A surface where greasy valines and leucines lie among charged side chains poses a mixed problem: a binder must cover the first, accommodate the second, and satisfy any backbone groups it buries. Here that surface belongs to Streptomyces PqqD, a peptide chaperone in pyrroloquinoline quinone biosynthesis, and the binder is a nanobody. All structures and binding effects below are computed predictions, not experimental findings.

Target sequence: MTATVWRPALPPGGLLRTDAARGQEVLLLPERVVVLHGSARRVLELCDGQHTVDDITTQLTQQHPGSARAEDIAHFLTRLHAQGCLQ

Starting nanobody: QVQLQESGGGLVQTGGSLRLSCKASGRTSDIIATAWSRQAPGKQREFVASILDVLDITYYSGSVKGRFTVSRDNAKETVYLQMNDLKPEDSAVYYCAASTDSVRYRRIDSYRYWGRGTQVTVSS

Modelled complex:
Amino acid sequence: MTATVWRPALPPGGLLRTDAARGQEVLLLPERVVVLHGSARRVLELCDGQHTVDDITTQLTQQHPGSARAEDIAHFLTRLHAQGCLQ
Amino acid sequence: QVQLQESGGGLVQTGGSLRLSCKASGRTSDIIATAWSRQAPGKQREFVASILDVLDITYYSGSVKGRFTVSRDNAKETVYLQMNDLKPEDSAVYYCAASTDSVRYRRIDSYRYWGRGTQVTVSS
Repeated sequence: MTATVWRPALPPGGLLRTDAARGQEVLLLPERVVVLHGSARRVLELCDGQHTVDDITTQLTQQHPGSARAEDIAHFLTRLHAQGCLQ
Repeated sequence: QVQLQESGGGLVQTGGSLRLSCKASGRTSDIIATAWSRQAPGKQREFVASILDVLDITYYSGSVKGRFTVSRDNAKETVYLQMNDLKPEDSAVYYCAASTDSVRYRRIDSYRYWGRGTQVTVSS
């Protein structure tokens, strides 16, 4: 029996921001800042609660072949969820 | 790879004001957040204030909120702590700290780089 497919979303109060002066992408949370590297910003832009992990990986790997692998994207999302940085 | 140097400490009377400076050198473009902490004799080091480089978002401990202001001057690579209405319990060595990685704003042990400290003494 399958309950609900995970559709990652930023938690309440989570914001994606660019520090153009320092060339850094960050996820701002109420109690911490997470520095984002590589394609991480692009992955999190799709974390709107309406895309499954499969949707996210398919879209990014089709639009950007060779940039990121589906396994790496799924691992990244799972890690952030375990850390409380995603819903 | 980041060095921090505090200045501006000294002796001041109760009710007085003092402004501390924290000058950063080295790979300063990597800094994401800067914090002030303090340690009084016989006490643990405690969080005072922090500022994020991204949006100049600031955080204060309850004991200093309303009296202290943290700010940043990117042109000088300097973070300031303006301390007003000083009290004897504010007497401590004040330390500047910075992080180039993910950091928890109020957790001073999550900051990687530290200065040597500057003494602030508030007399009665």

Residues are numbered sequentially along each chain, not by an antibody scheme. Every replacement is in the nanobody and is made on the template, the best design so far. At the start, the binder's CDR3 loop runs along target residues L29 to V35, while CDR1 and CDR2 reach target R22.

Q: In predicted binding, is S102A an improvement or a regression over the template?

A: A regression. S102, in CDR3, hydrogen-bonds to the backbone of target V35. Alanine lacks the hydroxyl, and the variant cannot be placed on the target with confidence, which suggests that this bond helps anchor the loop.

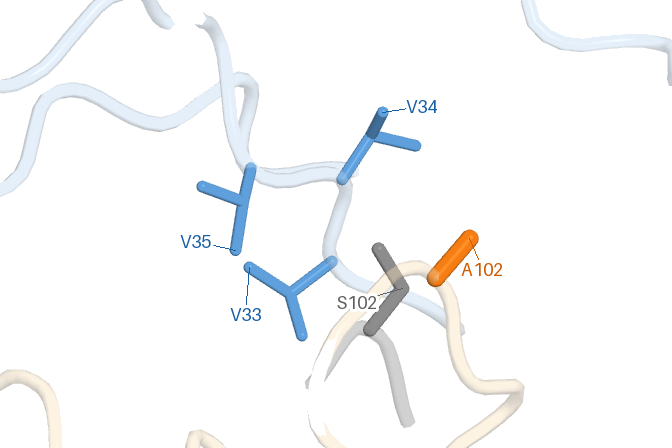
S102A beside target V33, V34 and V35, with the old side chain gray, the new one orange and target residues blue. In every panel, a dashed line is a polar contact in that particular model; the text goes by what most predictions agree on, which may be fewer bonds.

Q: How is predicted binding affected by R104E?

A: Negatively. R104, in CDR3, rests against target R32 despite their shared positive charge. Glutamate might seem a natural partner, yet no reliable complex emerges. One possibility is that it trades one repulsion for another, since target E31 is next door.

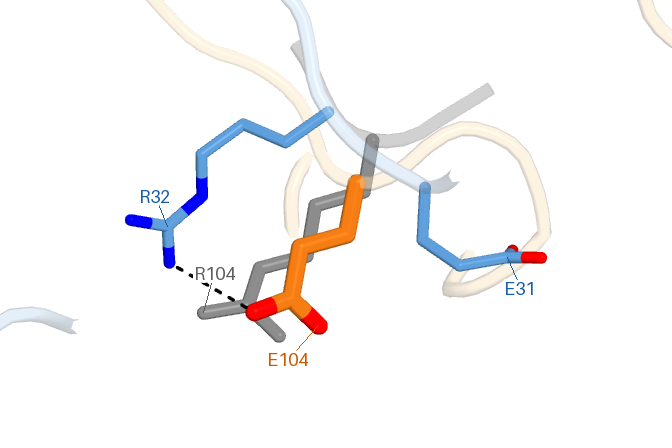
R104E with target E31 and R32.

Q: Do L52I, L55M and Y105N together strengthen modelled binding?

A: No, it gets weaker, and the binder's placement becomes uncertain. The two CDR2 leucines only graze the target, both near L28. Y105, in CDR3, lies against target P30 through V33 and hydrogen-bonds to the backbone of L29, E31 and R32. Losing its ring is the likeliest cause, though the three replacements are not separated.

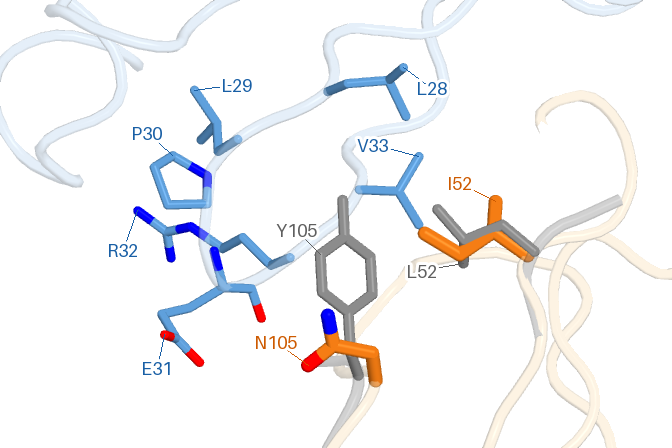
Y105N and L52I, laid onto the earlier design's pose, with target L28 through V33.

Q: Does Y105F clear the bar of binding at least as well as the template in the model?

A: Yes, it roughly matches it, though without a trustworthy pose. Phenylalanine keeps the ring and drops the hydroxyl, so the ring may matter more than the hydroxyl's hydrogen bonding. That reading is tentative, and the template keeps its tyrosine.

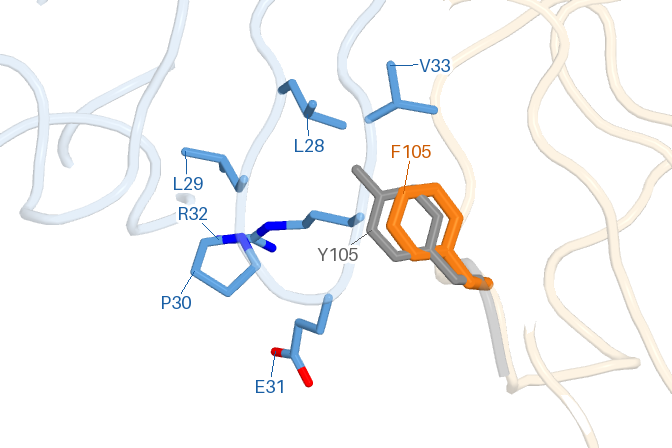
Y105F with target L28 through V33.

Q: Is the combination of V54I, I57R and R104S a predicted improvement or a regression?

A: A large improvement, and all three enter the template. In CDR2, V54 only brushes target R17, D19 and V26, whereas the larger isoleucine settles against D19. Position 57 goes from a faint touch on target L28 to no steady contact. S104 sits lightly by target E31 and R32, removing the close pairing of positive charges.

Elsewhere, binder L55 now presses on target L28 and binder R106 forms a salt bridge with target E31. Binder T28 loses its backbone bond to target R22, and binder I32 leaves target V26. Charge relief and a snugger CDR2 plausibly contribute, but no single replacement can take the credit.

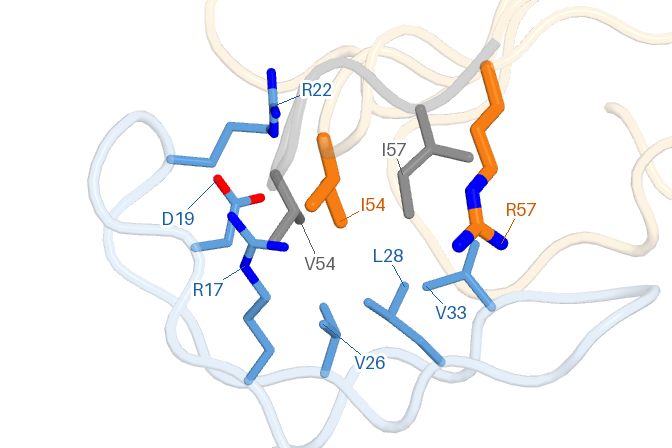
V54I and I57R with target R17, D19, R22, V26, L28 and V33.

Q: What does V103I do to predicted binding?

A: It weakens it. V103, in CDR3, pairs backbone to backbone with target V33. Isoleucine keeps that bond and adds side-chain contact with V33, but binder I32 loses its own contact there. The extra bulk may simply displace a neighbor.

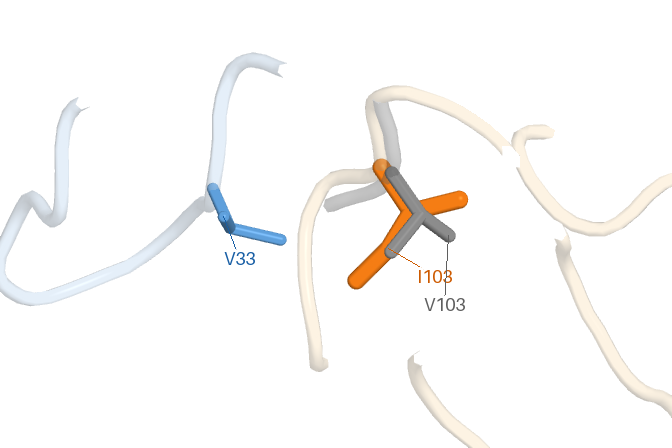
V103I with target V33.

Q: Is I32H expected to strengthen binding?

A: No, it is expected to make it much weaker. I32, in CDR1, nestles against target V33. Histidine lies against target V35 instead, and binder S102 loses contact with target V34. A flat, polar ring seems a poor substitute for an aliphatic side chain among these valines.

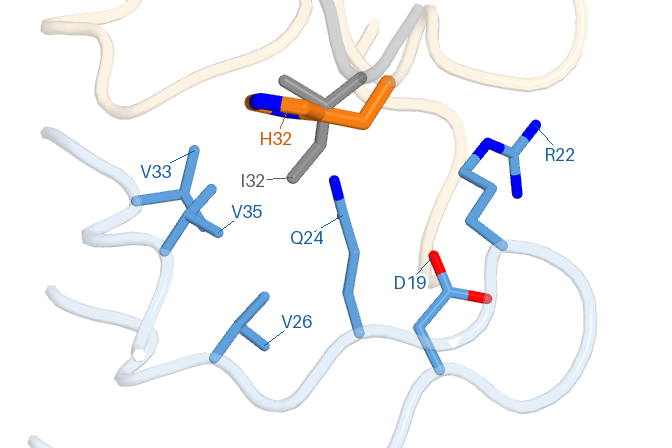
I32H with target D19, R22, Q24, V26, V33 and V35.

Q: Does L52Y at least equal the template in computed binding?

A: No, it falls short. L52 hardly reaches target V33, while tyrosine packs against it. Binder S29 and I32 also gain contacts with target R22, and binder Y59 bonds to the backbone of target P30. These gains do not explain the decline, and they show that more contact need not mean a better design.

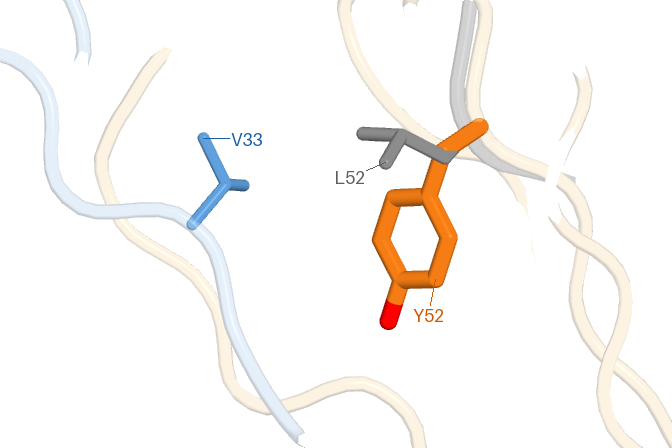
L52Y with target V33.

Q: Taken together, are D53R, Y59Q and D101T a step forward or back in predicted binding?

A: A step back. D53, in CDR2, forms a salt bridge with target R22. Arginine bridges to target D19 instead, but puts its positive charge against R22, and binder I31 loses its backbone bond to that residue. Q59 turns a slight touch on target P30 into a hydrogen bond to its backbone, and binder R57 gains one to the backbone of target L29. Position 101, in CDR3, stays marginal. Repulsion at R22 may outweigh the new bonds, although its effect is not isolated.

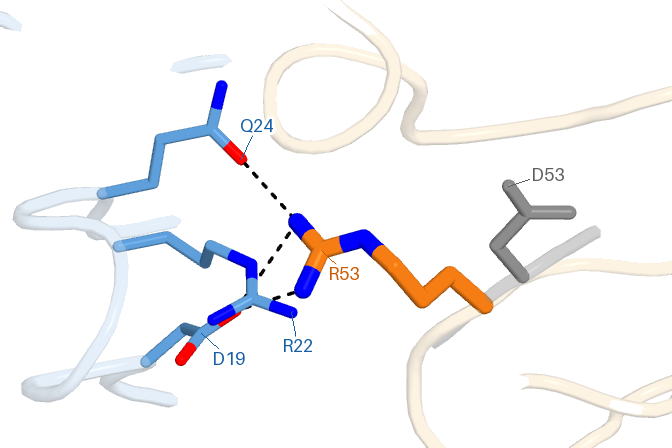
D53R with target D19, R22 and Q24.

Q: How does modelled binding respond to S102V?

A: Very negatively. In this template, S102 lies against target V34 as well as bonding to the backbone of V35. Valine adds branching and cannot make the side-chain bond, and no dependable pose results. As with alanine, the missing hydroxyl is a likely cause.

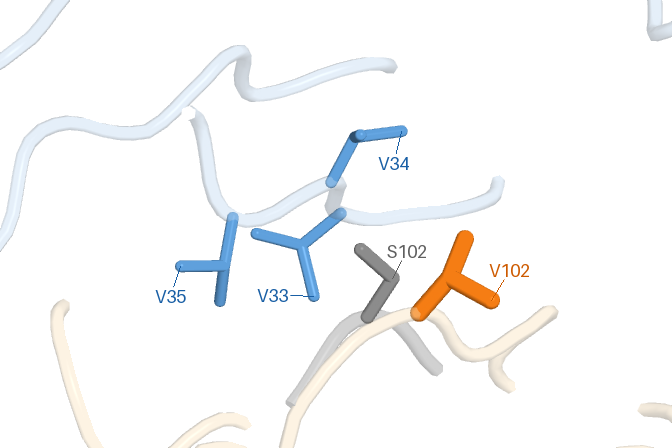
S102V with target V33, V34 and V35.

Q: Does Y105H strengthen binding in the model?

A: No, it gets far weaker, and the complex can no longer be modelled confidently. Histidine is aromatic, but smaller and more polar than tyrosine. Since phenylalanine holds level on the earlier template, the target stretch from P30 to V33 appears to want a large, mostly nonpolar ring.

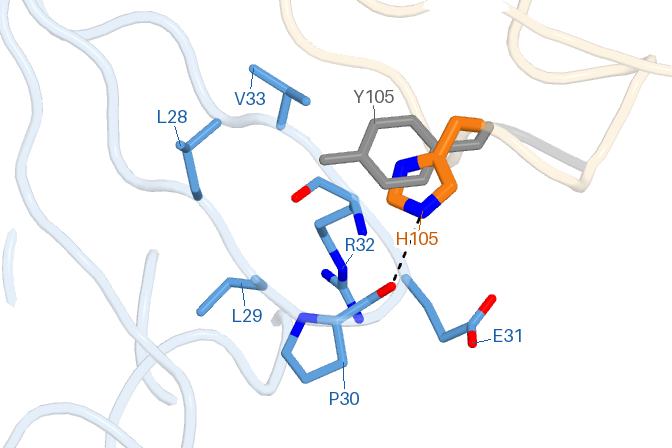
Y105H with target L28 through V33.

Q: Does I32A keep predicted binding at the template's level or above?

A: No, it falls far short. Alanine removes most of the side chain that meets target V33, and the binder finds no convincing placement. With the histidine result, this suggests that position 32 needs aliphatic bulk, whether for touching the target or for shaping CDR1.

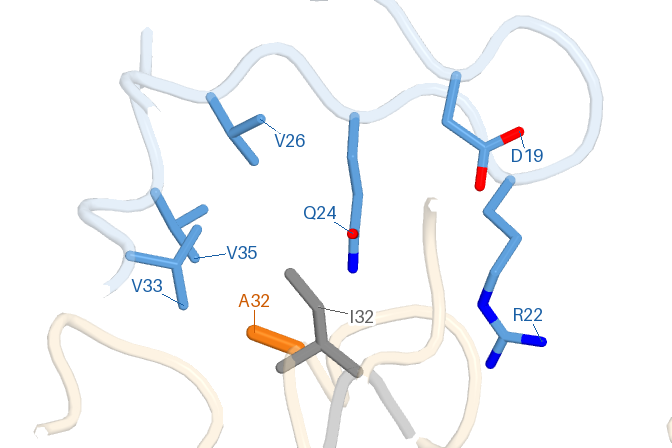
I32A with target D19, R22, Q24, V26, V33 and V35.

Q: Is D53S a gain or a loss for computed binding?

A: Neither; it performs on par, and the template stays unchanged. Serine gives up the salt bridge and only skims target R22. The bridge evidently adds little net benefit, perhaps because water competes for both charges.

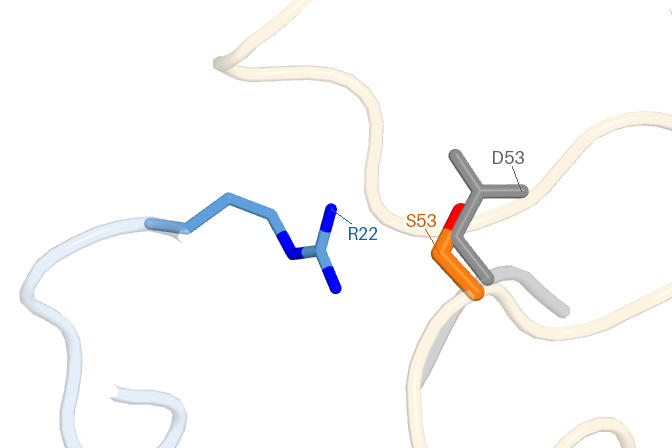
D53S with target R22.

Q: How is predicted binding affected by D101G?

A: Positively, so G101 joins the template. Aspartate only grazes target V35 and H37, glycine only V35, and binder I32 loses its packing on target V33. The contacts do not account for the gain. Shedding a charge or freeing the backbone next to binder S102 could help.

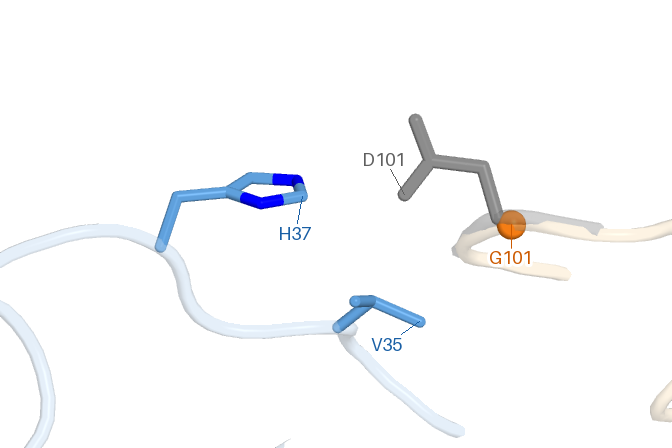
D101G with target V35 and H37.

Q: Is Y59F predicted to strengthen binding?

A: Yes, it is, and F59 is carried forward. Both rings make only glancing contact with target P30, but binder I32 regains its packing on target V33 and binder L52 joins it. The benefit of removing the hydroxyl may therefore be indirect, through a closer fit around that valine.

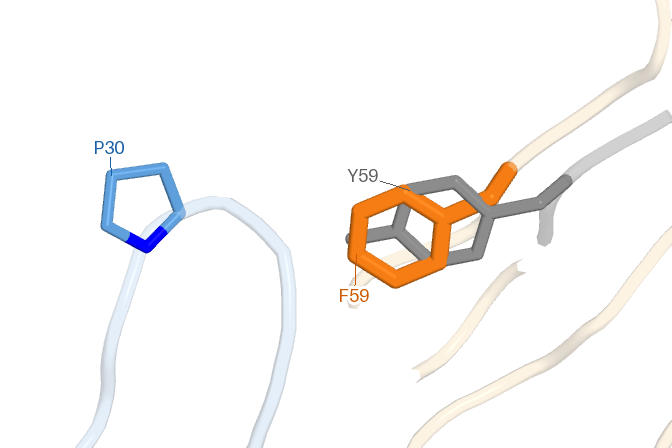
Y59F with target P30.

Q: Does a design with D53Y, I54L and S102I match or surpass the template's predicted binding?

A: No, it falls far below. Y53 still leans on target R22 but has no salt bridge. Binder I54 covers target D19, V26 and L28, whereas leucine keeps only D19. I102 meets target V34 and Q83 but loses the bond to V35. Binder I32 gains contact with target V35, binder I31 loses its bond to target R22, and binder R72 comes close to that like charge. Blame cannot be divided, though the other replacements of S102 make its loss a strong suspect.

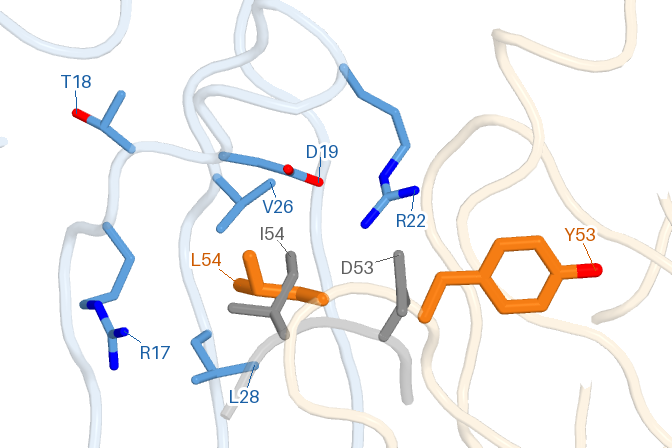
I54L and D53Y with target R17, T18, D19, R22, V26 and L28.

The best design carries V54I, I57R, Y59F, D101G and R104S. It is predicted to bind far better than the starting nanobody, with a confidently modelled interface.

Its sequence: QVQLQESGGGLVQTGGSLRLSCKASGRTSDIIATAWSRQAPGKQREFVASILDILDRTFYSGSVKGRFTVSRDNAKETVYLQMNDLKPEDSAVYYCAASTGSVSYRRIDSYRYWGRGTQVTVSS

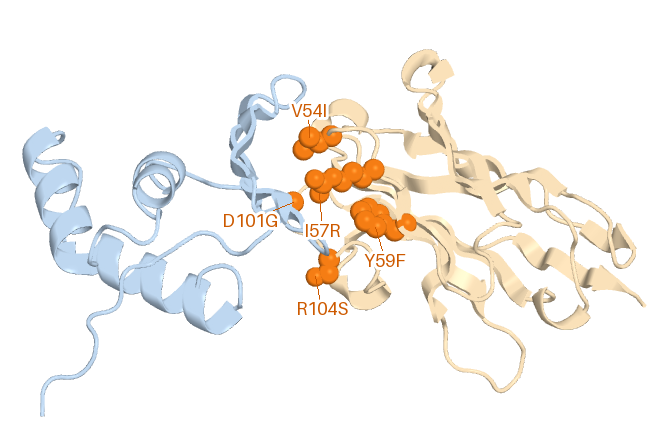
The final complex, with the target pale blue, the binder pale orange and side chains that differ from the start as orange spheres.

For this target, the predictions favor a CDR3 that engages the backbone: serine at 102 bonding to target V35, valine at 103 pairing with target V33, and a large aromatic ring at 105, best supported as tyrosine, against target P30 through V33. Beside these, binder R106 pairs with target E31. They also favor aliphatic cover, with binder I32 and L52 on target V33 and binder I54 across target D19, V26 and L28. At the margins, glycine is preferred to aspartate at 101 and phenylalanine to tyrosine at 59. Position 53 accepts aspartate or serine beside target R22, which binder I31 holds through a backbone bond.

The predictions weigh against removing the hydroxyl at 102, putting small or polar residues at 32 or 105, adding bulk at 52 or 103, and using glutamate at 104. On less direct evidence, they also discourage positive charge close to target R22 or R32.